Researcher: The target is shikimate kinase from Bacteroidota, with the sequence MRYFLIGFMGCGKSTIGKKLAKKIGYSFIDLDRYIESKLYKTILEIFNEKGEAEFRLIETKYLKEVSLFEDIVISTGGGTPCFFENLDLMKSSGKVIYLHLEHQALVNRLLNSKRYDRPLLEKLNRDDLDIFVSNKMSEREAFYEQAHIKISALSIDIDELATKIL

The starting binder is SNEEERARELIRRIIEVLKRMIEEGISEELREELGELLRELFRVRISRAMYFLVMEMYEAAAKGDIESLRQILKIMESLYEELRR

Structure prediction before any mutation:
Amino acid sequence: MRYFLIGFMGCGKSTIGKKLAKKIGYSFIDLDRYIESKLYKTILEIFNEKGEAEFRLIETKYLKEVSLFEDIVISTGGGTPCFFENLDLMKSSGKVIYLHLEHQALVNRLLNSKRYDRPLLEKLNRDDLDIFVSNKMSEREAFYEQAHIKISALSIDIDELATKIL
Amino acid sequence: SNEEERARELIRRIIEVLKRMIEEGISEELREELGELLRELFRVRISRAMYFLVMEMYEAAAKGDIESLRQILKIMESLYEELRR
């Protein structure tokens, strides 16, 4: 069986995906890390060098590849379900789990998460970011809501999730 | 610091390109100019929130999503005001 985790950036797809895979005795793949391992470049480097259009073609190629693996939990990028036939591919080859957070919780995670010791350009207006994230979530909900299972990523219970997907 | 001044200048230039995209439409030339500025911004130690906005700018420009660019412009203008203080 294959389980695909979808959701907005910052919803915890890889963290929850690893825990779920361990709980049910499955392997785990993070699609972004899989792409990085194949191309020997970070996602940022790929975007920077090739742009979004080429990245989305690369993403679809490797999504098709990992969709052939058995007994696997796959975490995807936030945009993965929104391009090409990717959502249909995931739904036809396995079960799609939407990890949902309210936009305020996502904004909190974006503003409070540290990529670097002393990041620059931190003073983003929270109210403006909140409006933007809310609008982007509304646009992407049309794809995310097509998942087989929707679950809150806030204080998720792995045992409950594992029971629900059985 | 020199890194902070460089980052502030990148934000100013991004604001100018975003304004032109909104006023004139998204030409290939403007898309390429934005892309170069965003590539330079990636080389700075940016926050996760800024990284998210950079990715959203790439997507919005590619899709012709003027409304998203308008909202990001507002965020960038507020940031620039803070950087000037």
């Amino acid at each position: 069986m294959r389980y695909f985790l979808i959701g907005f950036m910052g919803c915890g797809k890889s963290t929850i995906g690893k825990k779920l895979a361990k709980k049910i005795g499955y392997s785990f793949i993070d699609l972004d890390r899989y792409i990085e391992s194949k191309l020997y470049k970070t996602i940022l480097e790929i975007f920077n060098e090739k742009g979004e259009a080429e990245f989305r073609l690369i993403e679809t190629k490797y999504l098709k590849e990992v969709s052939l693996f058995e007994d696997i939990v796959i975490s995807t990028g936030g945009g993965t379900p929104c391009f090409f036939e990717n959502l249909d591919l995931m739904k036809s080859s396995g079960k799609v789990i939407y990890l949902h957070l309210e936009h305020q919780a996502l904004v909190n995670r974006l503003l409070n998460s540290k990529r670097y010791d002393r990041p620059l350009l931190e003073k983003l207006n929270r109210d403006d970011l909140d409006i933007f994230v809310s609008n982007k979530m509304s646009e992407r909900e049309a794809f995310y809501e097509q998942a087989h299972i929707k679950i809150s990523a806030l204080s998720i219970d792995i045992d409950e999730l594992a029971t629900k997907i059985l | 610091s020199n890194e902070e001044e460089r980052a502030r200048e990148l934000i100013r230039r991004i604001i100018e390109v975003l304004k032109r995209m909104i006023e004139e439409g998204i030409s290939e030339e403007l898309r390429e100019e934005l892309g170069e500025l965003l590539r330079e911004l990636f080389r700075v130690r940016i926050s996760r929130a800024m990284y998210f906005l950079v990715m959203e700018m790439y997507e919005a420009a590619a899709k012709g999503d003027i409304e998203s660019l308008r909202q990001i412009l507002k965020i960038m203008e507020s940031l620039y005001e803070e950087l000037r203080r």

Modeller: All structures and binding effects here are model predictions, not experimental findings.

Researcher: The first binder mutant has E to R at position 3, F to N at 42, Q to Y at 71 and I to Y at 75. How does it fare?

Modeller: Predicted binding is sharply reduced. Binder position 42 loses target N48, and 71 its hydrogen bond to N135. The bulkier Y75 reaches target N125 but leaves F132, while binder K74 loses its salt bridge to D128. Helix 4 may fit less well.

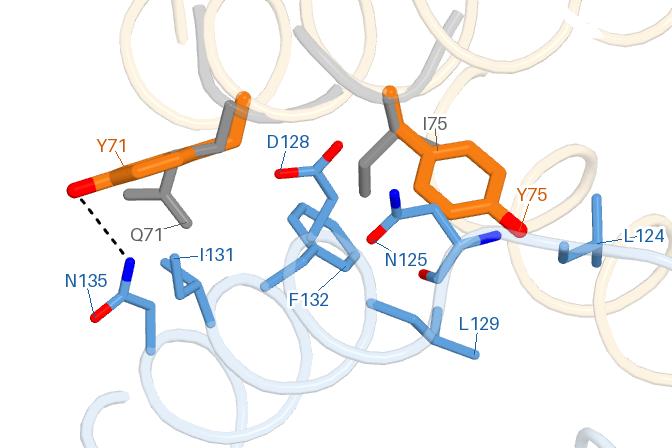
Tyrosines replace binder I75 and Q71 near target N125, D128 and F132, with old side chains gray, new ones orange and target residues blue. The close-ups each come from a single predicted structure, whose polar contacts are dashed; only those that persist from model to model count as bonds in the text.

Researcher: What about R to K at position 31 and F to M at 52?

Modeller: This mutant is more likely to bind, by the model, and becomes the parent sequence. Position 31 has no steady contact either way. In helix 3, M52 keeps target M9, L110 and F132 but gives up F8, L129 and V133. Flexible methionine may fit this hydrophobic patch more comfortably, though neither mutation is tested alone.

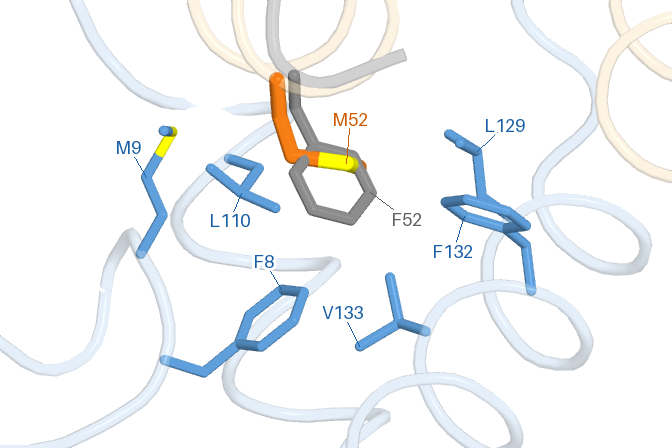
F to M at position 52, among target F8, M9, L110 and F132.

Researcher: And I to L at position 75 with L to I at 79?

Modeller: Expect a weaker binder. Position 75 loses target F132, and 79 loses L121 and K123. Both stay hydrophobic, so branching probably matters along helix 4.

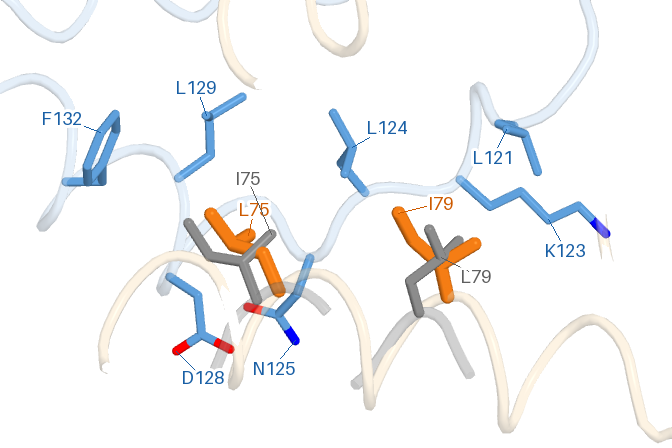
Binder positions 75 and 79 swap isoleucine and leucine near target L121, L124 and F132.

Researcher: Take R to Y at position 45, A to V at 49, L to R at 53 and E to Q at 56.

Modeller: It is far less likely to bind, by the model, and no reliable pose emerges. In the parent sequence, L53 lies against target L124, L129 and F132, and E56 pairs with R140. Burying one charge and removing another could both hurt, but that is inference.

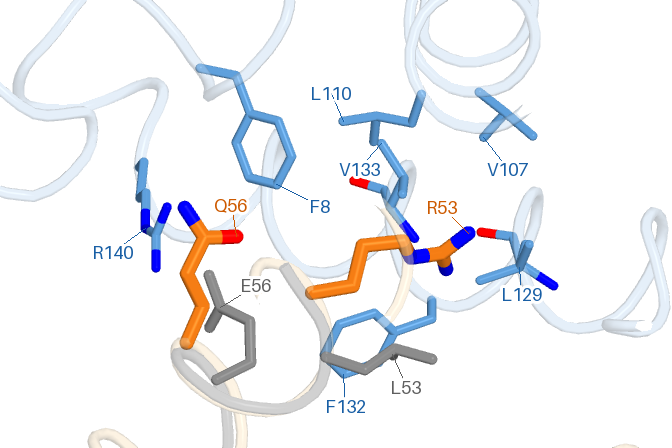
Binder L53 and E56 become arginine and glutamine, overlaid on the earlier pose near target L129, F132 and R140.

Researcher: How about I to D at position 46, S to L at 47, E to T at 59 and L to M at 83?

Modeller: Predicted binding is greatly reduced. Binder T59 hydrogen-bonds to target E52, relieving a like-charge pairing, but forfeits salt bridges to R56 and R140. Binder L47 moves onto target L120 and L121, and helix 1 loses both, perhaps displaced.

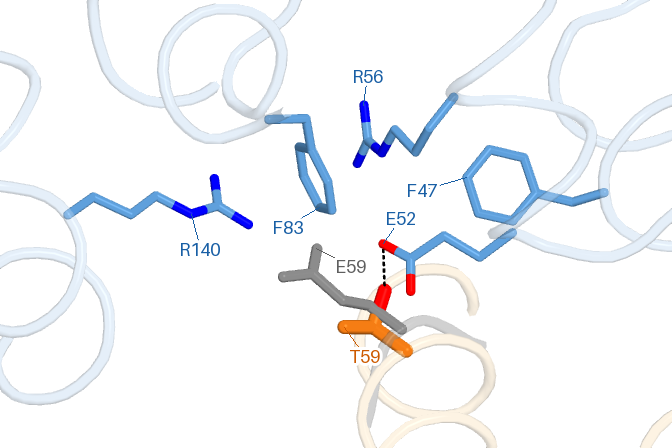
E to T at position 59, beside target E52, R56 and R140.

Researcher: What do Q to F at position 71 and L to V at 79 do?

Modeller: They give a much weaker expected binder. Binder F71 adds target I131 but cannot hydrogen-bond to N135. The shorter V79 keeps only target L124, apparently unable to reach L121 and K123.

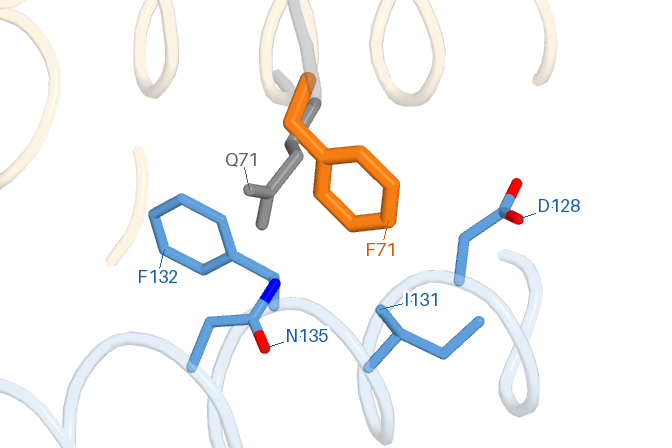
Q to F at position 71, near target I131, F132 and N135.

Researcher: And E to L at position 3 with R to H at 39?

Modeller: Predicted binding is essentially unchanged, so the parent sequence stays. Binder L3 only grazes target L120, and H39 still meets N48. Neither original charge seems essential.

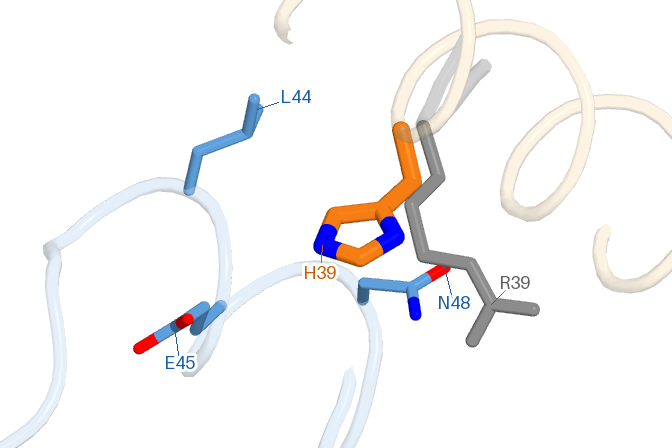
R to H at position 39, by target L44, E45 and N48.

Researcher: Consider A to M at position 49 and M to K at 52.

Modeller: The model finds binding far less likely. Binder position 49 loses its backbone hydrogen bond to target L110, and K52 keeps only M9. The pose shifts, and helix 1 leaves target L120 and L121. Added bulk and a charge in the hydrophobic patch are both plausible causes.

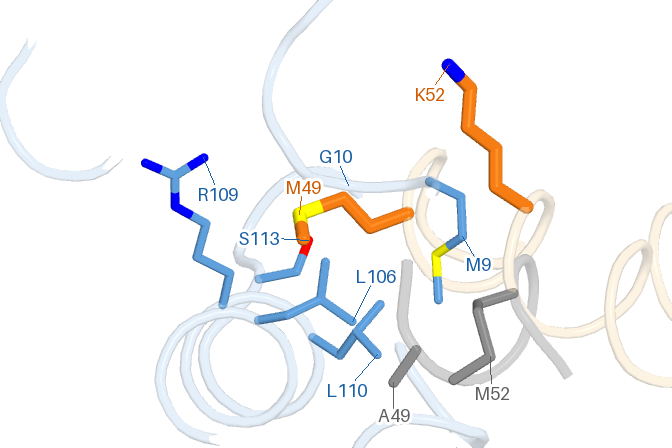
Methionine and lysine replace binder A49 and M52 near target M9 and L110, with the old binder overlaid on the new pose.

Researcher: What about E to F at position 3, E to R at 36, R to A at 39 and A to L at 49?

Modeller: Predicted binding is again heavily reduced. Binder L49 reaches target L121 and L129 but loses the backbone bond to L110, while A7 and I11 come off L121. As with valine and methionine, the result suggests little room at 49.

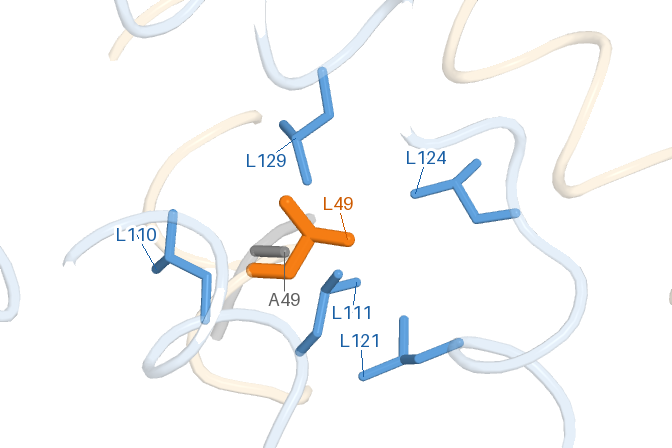
A to L at position 49, among target L110, L121 and L129.

Researcher: Next is F to Y at position 42, D to L at 65, S to L at 68 and K to E at 74.

Modeller: It is expected to be a weaker binder. Y42 gains a hydrogen bond to target R115, but binder positions 65 and 68 lose their polar links to K136, and 74 its salt bridge to D128. Those losses probably outweigh the gain.

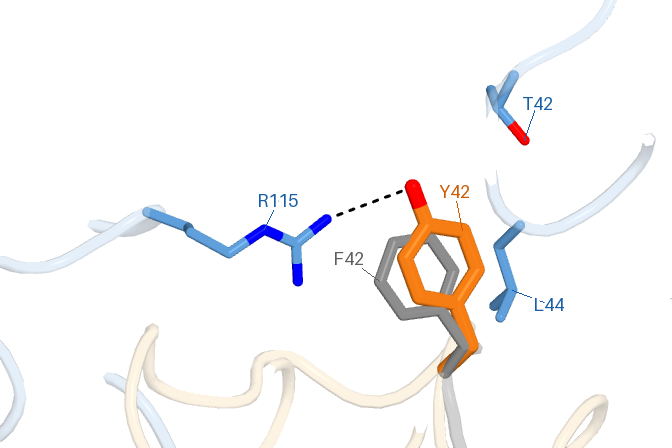
F to Y at position 42, beside target L44 and R115.

Researcher: And R to K at position 39 with I to V at 46?

Modeller: Predicted binding holds about level, and neither is kept. Binder K39 still touches target N48, and loop position 46 only brushes the target before and after, so these conservative mutations presumably disturb little.

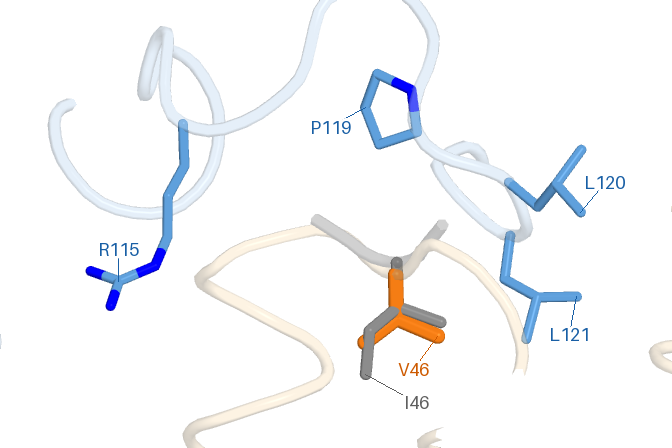
I to V at position 46, near target P119, L120 and L121.

Researcher: How do R to S at position 45, M to E at 52, Y to F at 58 and K to L at 74 fare?

Modeller: Together they make binding much less likely, by the model. Binder S45 loses target Y116 and the hydrogen bonds to that loop's backbone. Binder E52, like lysine earlier, keeps only target M9, suggesting either charge is unwelcome. Binder F58 loses a hydrogen bond to N48, and L74 the salt bridge to D128.

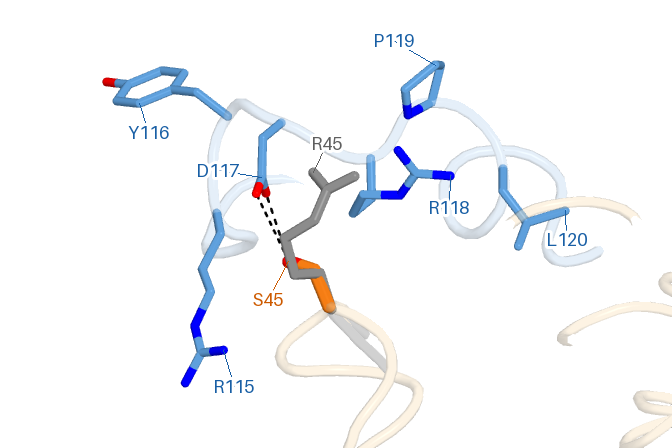
R to S at position 45, along the target loop from R115 to L120.

Researcher: What about A to I at position 7, R to L at 39, M to T at 50 and A to K at 62?

Modeller: Expect a far weaker binder. Binder L39 moves from target N48 to L44, and T50 hydrogen-bonds to E122. However, binder positions 7, 11, 50 and 79 all lose target L121, whose hydrophobic enclosure seems important.

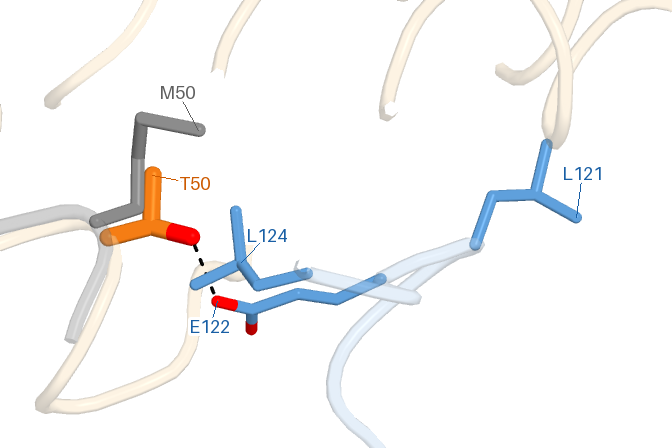
M to T at position 50, near target L121 and E122.

Researcher: Take E to I at position 3, Y to R at 51, I to V at 75 and L to M at 79.

Modeller: Predicted binding is steeply reduced. Binder R51 leaves target M9 and sits near R115, where repulsion is likely. Binder V75 loses L129 and F132, and M79 loses L121, thinning the hydrophobic contact.

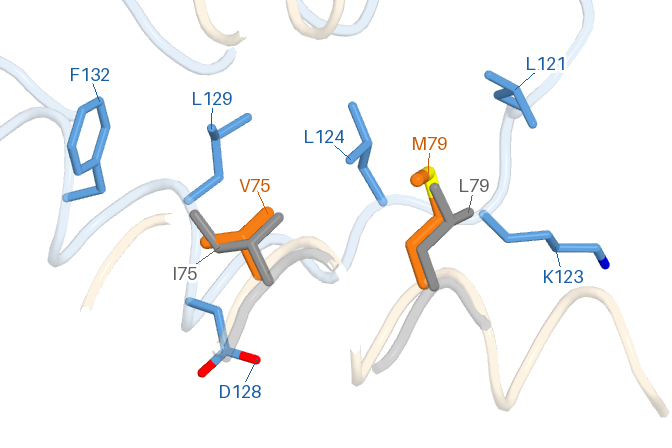
Valine and methionine replace binder I75 and L79 near target L121, L129 and F132.

Researcher: And R to K at position 45 with R to L at 48?

Modeller: The model sees no real change, and the parent sequence stands. Binder K45 keeps target Y116 and the backbone bond to L120 but loses hydrogen bonds to D117 and R118. Binder L48 adds target M9 and R115, possibly compensating.

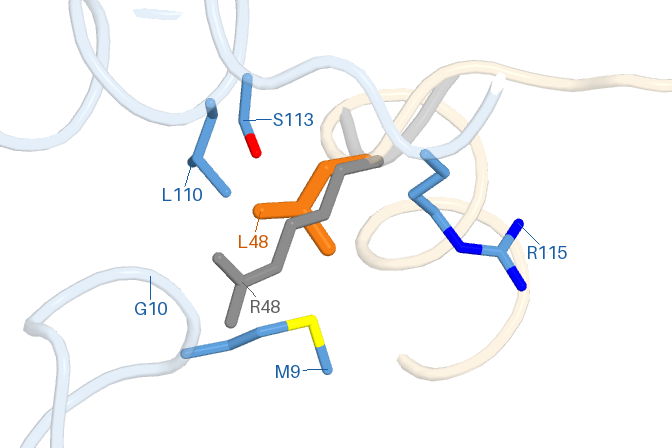
R to L at position 48, among target M9, L110 and R115.

Researcher: What about R to L at position 39, R to E at 48, M to R at 55 and Q to M at 71?

Modeller: Predicted binding is improved, and all four are kept. In helix 3, binder E48 forms a salt bridge with target R115, and R55 forms one with D32 while retaining F47. Binder L39 adds target L44 and E45, and M71 touches F132 and N135 without the old hydrogen bond. Charge pairing plausibly helps, but no mutation is isolated.

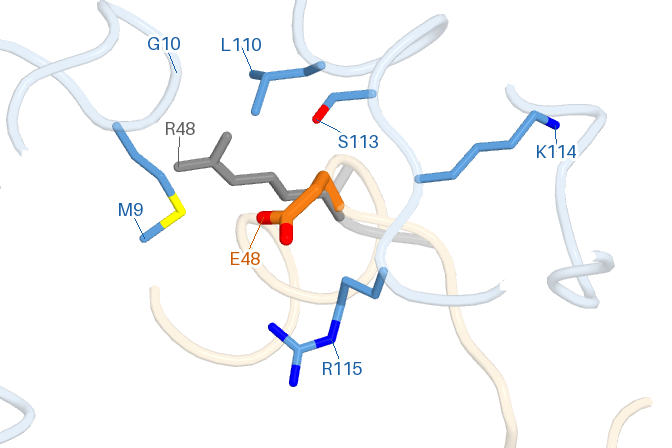
R to E at position 48, beside target S113 and R115.

Researcher: Which design is best overall?

Modeller: That last mutant, which also carries K31 and M52: SNEEERARELIRRIIEVLKRMIEEGISEELKEELGELLLELFRVRISEAMYMLVREMYEAAAKGDIESLRMILKIMESLYEELRR

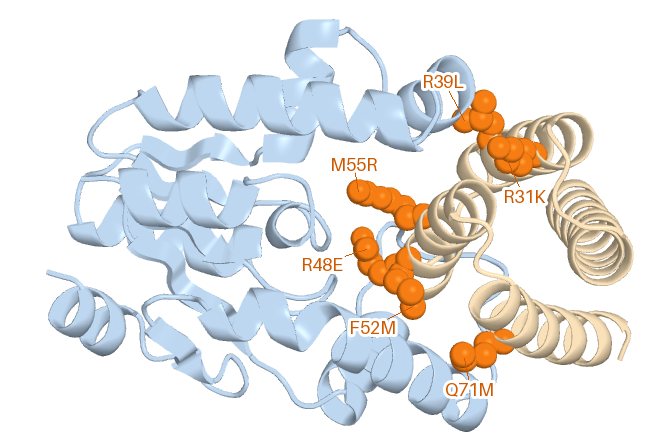
The final complex, with target pale blue, binder pale orange and side chains that differ from the start as orange spheres.

Researcher: What does this target want from a binder?

Modeller: The predictions favor a closely fitted hydrophobic center. Binder M52, L53 and I75 cover target F132 and its neighbors, while A7, I11, M50, L79 and L83 surround target L121. A small alanine at 49 sits against target L110, and a long basic side chain at 45 follows the loop at Y116.

Around that center, they favor complementary charges: binder E48 with target R115, R55 with D32, E56 and E59 with R140, D65 with K136, and K74 with D128. Positions 39 and 46 tolerate some variety.

The predictions argue against bulk at 49, charge at 51 to 53, aromatic rings at 71, and reshaping I75 or L79, although each lesson rests on mutations made in combination.